Researcher: The binder covers a mostly helical surface on the Growth arrest-specific protein 1 homolog of Caenorhabditis elegans, where nonpolar side chains sit among polar neighbours.

The target sequence is: QEASEACTKALTDCENDLECQNRLAPLMAACSTNTCQPQCRSAVLNVYQNKLGRILLRSDATCIPGRDELRTCNFLPAESTVHCSLGKLACEGDLQCNSKFGVFMSECEADAARGACTDKCKTLLNQTIETSVGSVFSNCTCTARDDQLCTNLKDNLLGVCLKNTPGVTLSPSDNSITDAPGGNDLAD

The starting 76-residue minibinder is: PKKLSDEELFKYIKNNPALSFLLKHYYRLKFGVKKVSDEDVYSVVKSPELFNEYLDFLKDSGFPEERIEFLRKVRQ

Backbone model:
């Protein structure tokens, strides 16, 4: 697929900005292996934290040589399912999402670390997910098991509350048990 | 693999967006400049010392080892 004009302009803007190009260079190098290696994951998150880098990554990314790898790794923020760490950064950059997520974290992080999620905390997470940006938390994913930052967010914070929340599931169905492989048990 | 002249290697790198971007970035960091011309890129390609530093930069940046080794082998 040929590169879009919007992507090409965003890439040029990043190349002309010293901070953006410094963040982009590791992505250009590390996201060339088709393995979603840790250096690629770190590089994408660094690029996303720069305004010009966010614009580039939120484009159709057709001008980025590693686009196919980024898609496979769930690092294209315009797609419906994204890496949980990227989703968290997107939420933090959105006033409504960050406000709701901040309250959830403040009230619920300690209980989630113990594997517990109160009804209040389920409500607070649901309020975060109801923001347009925060909907990413309902189905975000992690590409690799060695990605502890992502898996801690997904399994040890979000997952503790989502597994017991009616109407918010890790699949298209509700909290009922599905026939999906792996036996995802959301009963409770 | 077939050996490439300096000009052929330069064209190869210019036609590979990731390699071209990374070479310009290496150059900016090494020499502290804001803009990198085609002449600057070529100066890295034709210098064995600078080109080896560029390859080390690629390795340190996580670029695939087999592609780095290809670049090392095709240089005349």
């Amino acid at each position: 697929q040929e590169a879009s004009e919007a992507c090409t302009k965003a890439l040029t803007d990043c190349e002309n900005d010293l901070e953006c190009q410094n963040r982009l260079a590791p992505l250009m190098a590390a996201c060339s292996t088709n393995t979603c290696q840790p250096q690629c994951r770190s590089a994408v998150l660094n690029v996303y934290q720069n305004k010009l880098g966010r614009i580039l990554l939120r484009s159709d990314a057709t001008c980025i040589p590693g686009r196919d790898e980024l898609r496979t790794c769930n690092f294209l923020p315009a797609e419906s399912t994204v890496h949980c760490s990227l989703g968290k950064l997107a939420c933090e950059g959105d006033l409504q999402c960050n406000s709701k997520f901040g309250v959830f974290m403040s009230e619920c992080e300690a209980d989630a670390a113990r594997g517990a999620c109160t009804d209040k905390c389920k409500t607070l997470l649901n309020q975060t997910i109801e923001t347009s940006v925060g909907s990413v938390f309902s189905n975000c994913t992690c590409t690799a098991r060695d990605d502890q930052l992502c898996t801690n967010l997904k399994d040890n914070l979000l997952g503790v509350c989502l597994k017991n929340t009616p109407g918010v599931t890790l699949s298209p169905s509700d909290n009922s048990i599905t026939d999906a492989p792996g036996g995802n048990d959301l009963a409770d | 693999p077939k050996k490439l002249s300096d000009e052929e290697l330069f064209k190869y790198i210019k036609n590979n967006p990731a390699l071209s971007f990374l070479l310009k970035h290496y150059y900016r960091l090494k020499f502290g400049v804001k803009k990198v011309s085609d002449e600057d890129v070529y100066s890295v390609v034709k210098s064995p010392e600078l080109f080896n530093e560029y390859l080390d930069f690629l390795k340190d940046s996580g670029f695939p080892e087999e592609r780095i080794e290809f670049l090392r082998k095709v240089r005349q």

Modeller: Every structure and outcome here is computed rather than measured, with effects judged by comparing predicted interfaces. The binder's second helix lays F21 and L22 over a patch formed by target L24, A25, M28 and A29, while binder H25 and R28 meet target Q21. A binder loop rests against target S32 and T33.

Researcher: What happens with A18→G and F21→L, both in the second helix?

Modeller: That design comes out far behind the start in the prediction. Originally, binder A18 touches target P65, and binder F21 spans target E15, Q21, L24, A25 and M28. Afterwards, the binder has no reliable placement. Glycine may loosen the helix and leucine may underfill the ring's space, but their effects cannot be separated.

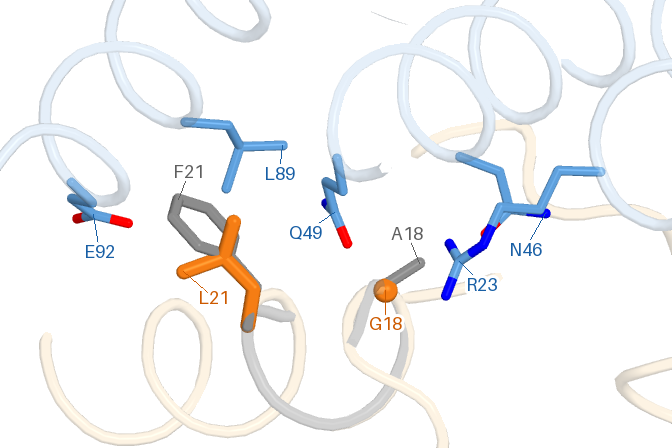
A18→G and F21→L, with the old binder overlaid on the new pose, old side chains gray, new ones orange, and target R23, N46, Q49, L89 and E92 blue. Throughout, dashed lines are the polar contacts of just the one model drawn; the text follows the consensus of the predictions, so the two can differ.

Researcher: And P64→A, in the binder's loop?

Modeller: Predicted binding is improved, making this the incumbent, the best design so far and the base for further changes. Proline rests on target S32 and T33, whereas alanine hydrogen-bonds through its backbone to S32. Restoring the amide hydrogen that proline lacks plausibly allows this.

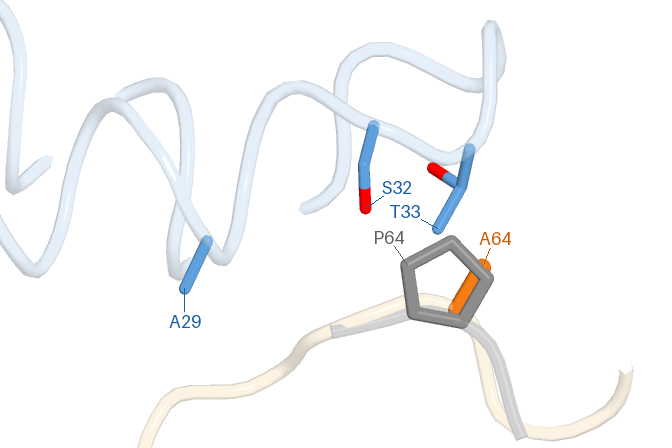
P64→A beside target A29, S32 and T33.

Researcher: What about adding a hydroxyl with F21→Y?

Modeller: It is expected to be a much weaker binder, so phenylalanine stays. Tyrosine keeps the same neighbours and adds a hydrogen bond to the backbone of target Q21, but binder F63 and A64 lose their contacts with target S32. Accommodating the hydroxyl may shift the binder at the loop's expense.

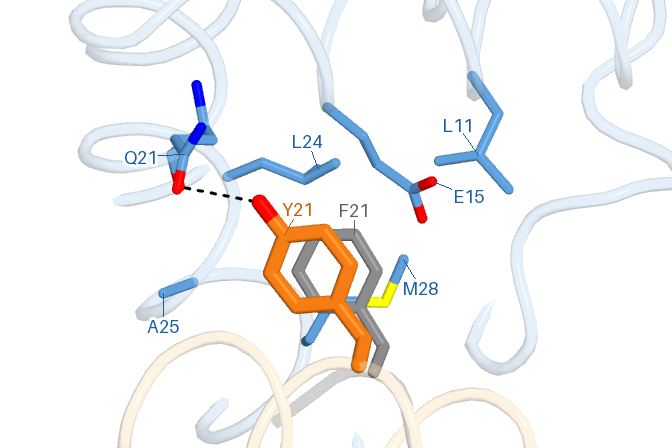
F21→Y among target L11, E15, Q21, L24, A25 and M28.

Researcher: How does Y26→W, in the same helix, fare?

Modeller: It comes out ahead in the prediction and is kept. Neither ring touches the target consistently, though binder A64 gains contact with target T33. The effect is probably indirect, perhaps through the binder's own packing.

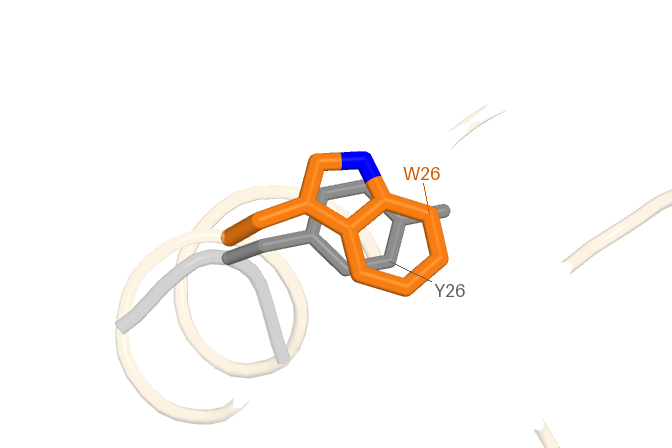
Y26→W, with no target residue near enough to draw.

Researcher: Suppose K34→N, in a loop, is paired with F57→Y, in the fourth helix?

Modeller: Predicted binding is essentially unchanged, and the incumbent stands. Binder position 34 makes no lasting target contact either way, while Y57 newly grazes target A25. Binder H25 switches its hydrogen bond from target Q21 to N22, and binder F21 loses contact with Q21.

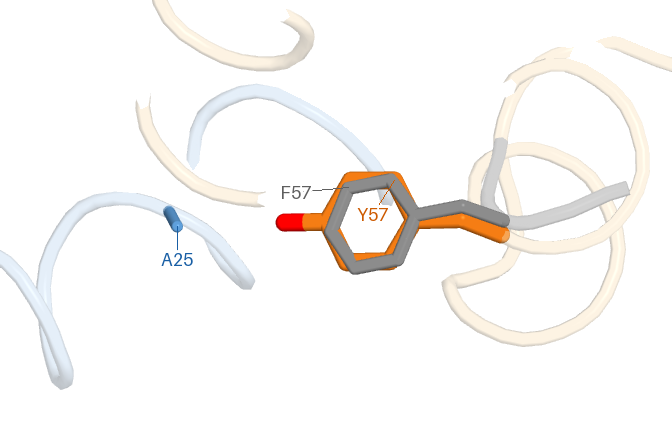
F57→Y near target A25.

Researcher: What of R28→Y in the second helix, with A64→S in the loop?

Modeller: The pair is predicted to be strongly deleterious and is dropped. In the incumbent, binder R28 hydrogen-bonds to target Q21, and binder A64 to target S32. The altered complex is too uncertain to read. Tyrosine may lack arginine's flexible reach, though serine could share the blame.

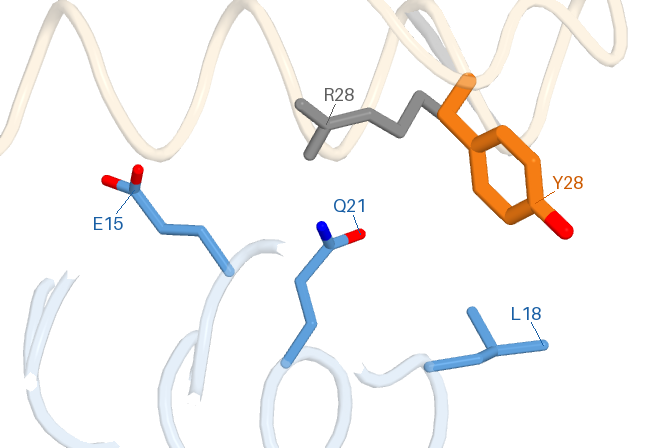
R28→Y with target E15, L18 and Q21.

Researcher: And F57→Y by itself?

Modeller: It is predicted to be neutral and is not adopted. Tyrosine again brushes target A25, and binder H25 again trades target Q21 for N22. Binder F21 and A64 lose packing against target Q21 and S32, respectively, so gains and losses may cancel.

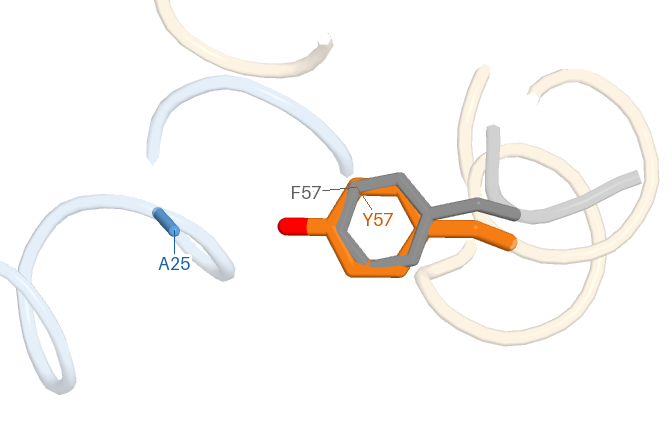
F57→Y alongside target A25.

Researcher: What does A64→P do together with R67→A, in the fifth helix?

Modeller: That gives a poorer predicted binder, so the incumbent remains. Proline still touches target S32 and T33 but forfeits the backbone hydrogen bond, consistent with the earlier comparison. Binder R67's faint contact with target S32 also disappears, as does F63's packing there, so proline may not be the whole cause.

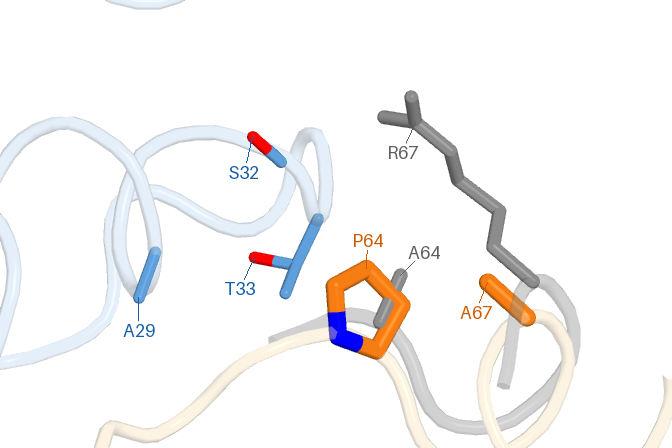
A64→P and R67→A near target A29, S32 and T33.

Researcher: How about two serines in the second helix, L22→S and R28→S?

Modeller: Predicted binding is greatly reduced, and neither is kept. Binder L22 normally covers target A25, M28 and A29, while R28 reaches target Q21. With the serines, no dependable arrangement emerges. Serine is probably too polar for the first job and too short for the second, although either loss might dominate.

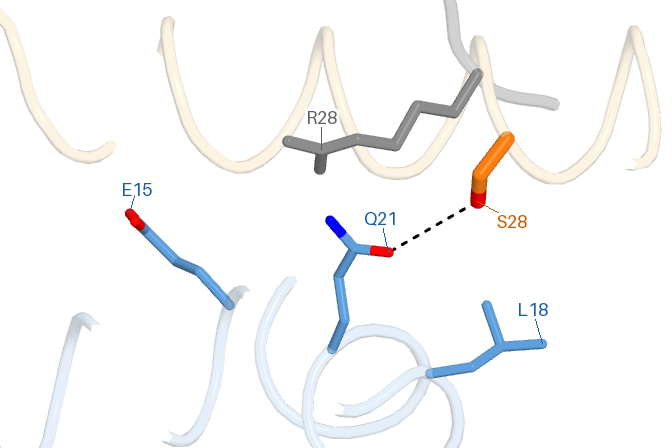
R28→S with target E15, L18 and Q21.

Researcher: What if the loop takes A64→N?

Modeller: The design comes out about level in the prediction, so alanine stays. Asparagine preserves the backbone hydrogen bond to target S32 and adds a bond to that residue's backbone. However, it no longer touches target T33, and binder R28 loses packing against target Q21. An extra hydrogen bond need not bring a net gain.

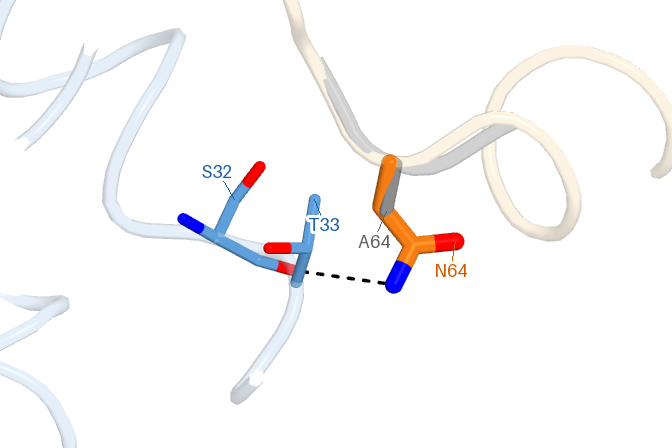
A64→N beside target S32 and T33.

Researcher: And A18→R with the reversal W26→Y?

Modeller: Together they are predicted to be neutral, leaving the incumbent in place. Where alanine touches only target P65, arginine also meets M28 and S32 and hydrogen-bonds to the backbones of target M28 and C31. Binder F21 loses contact with target Q21, and binder A64 with target T33. Arginine may be compensating for the lost tryptophan, but no design isolates it.

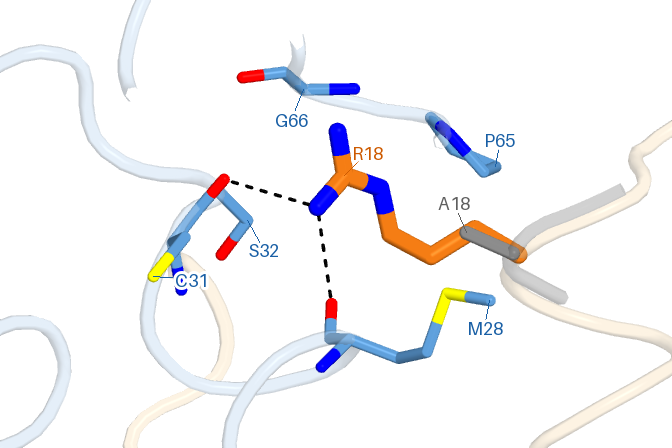
A18→R among target M28, C31, S32, P65 and G66.

Researcher: What about L23→V, in the second helix, combined with F57→Y?

Modeller: This is a better predicted binder and becomes the incumbent. Neither leucine nor valine holds a target contact. Binder Y57 skims target A25, and H25 moves its bond from target Q21 to N22. Since F57→Y alone is neutral in the prediction, valine appears to matter, by itself or with tyrosine. The contacts do not explain why.

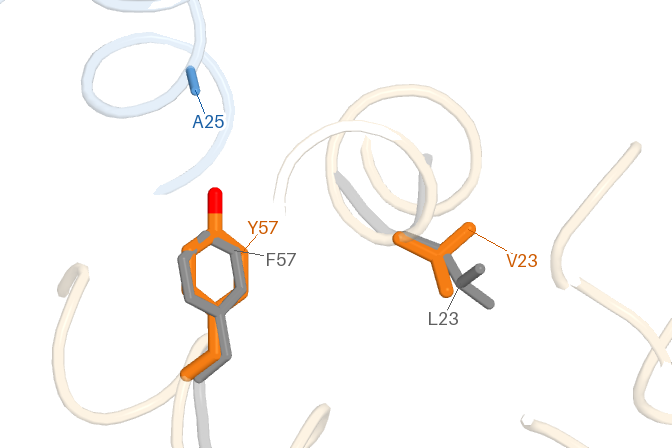
L23→V and F57→Y with target A25.

Researcher: How do the loop changes G62→H and F63→Q fare?

Modeller: They come out slightly ahead in the prediction, and both carry forward. Histidine retains glycine's backbone hydrogen bond to target Q37 and adds contact with Q39. Glutamine replaces phenylalanine's packing against target A29 and S32 with a hydrogen bond to S32. Binder H25's bond returns to target Q21, while binder A64 loses target T33. Polar side chains may suit this polar edge, but neither earns separate credit.

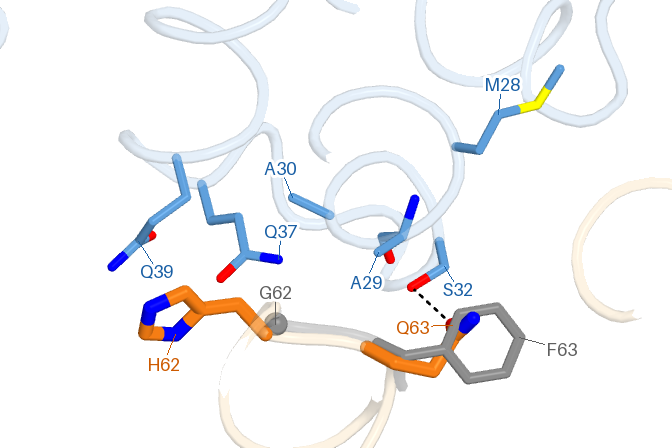
G62→H and F63→Q near target A29, S32, Q37 and Q39.

Researcher: And H25→T, back in the second helix?

Modeller: It is expected to be a far weaker binder, so histidine stays. Binder H25 lies against target Q21, N22 and A25 and hydrogen-bonds to Q21. With threonine, the binder cannot be placed with confidence. This short, branched residue probably cannot span those neighbours, and it is also less suited to a helix.

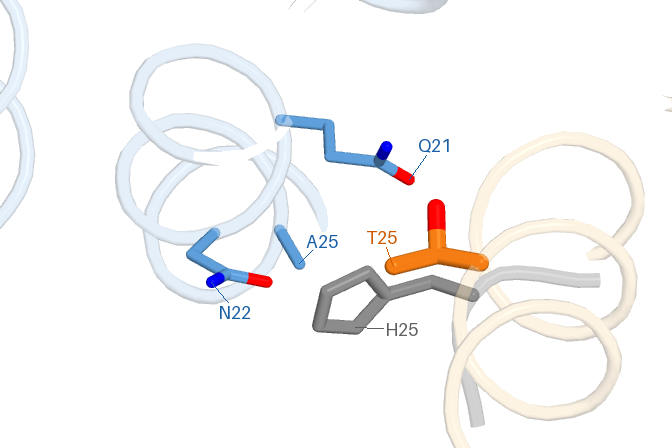
H25→T beside target Q21, N22 and A25.

Researcher: Which design is best overall?

Modeller: The one carrying L23→V, Y26→W, F57→Y, G62→H, F63→Q and P64→A, which comes out far ahead of the start in the prediction.

Its sequence is: PKKLSDEELFKYIKNNPALSFLVKHWYRLKFGVKKVSDEDVYSVVKSPELFNEYLDYLKDSHQAEERIEFLRKVRQ

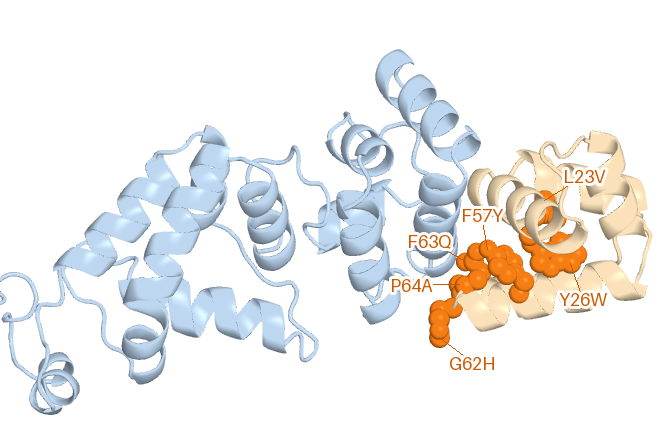
The whole final complex, with the target pale blue, the binder pale orange and side chains that differ from the start as orange spheres.

Researcher: So what does this target want from a binder?

Modeller: The predictions favor a helix with nonpolar F21 and L22 covering the patch around target A25 and M28, and with H25 and R28 reaching target Q21 through hydrogen bonds. In the binder's loop, they favor a backbone at position 64 that can bond to target S32, as with alanine or asparagine, and slightly prefer the polar pair H62 and Q63. Binder W26, and V23 alongside Y57, seem to help indirectly.

They disfavor tyrosine at binder position 21, threonine at 25 and proline at 64, as well as the paired changes that remove F21, L22 or R28. A new hydrogen bond is worth judging by what the rest of the interface gives up for it.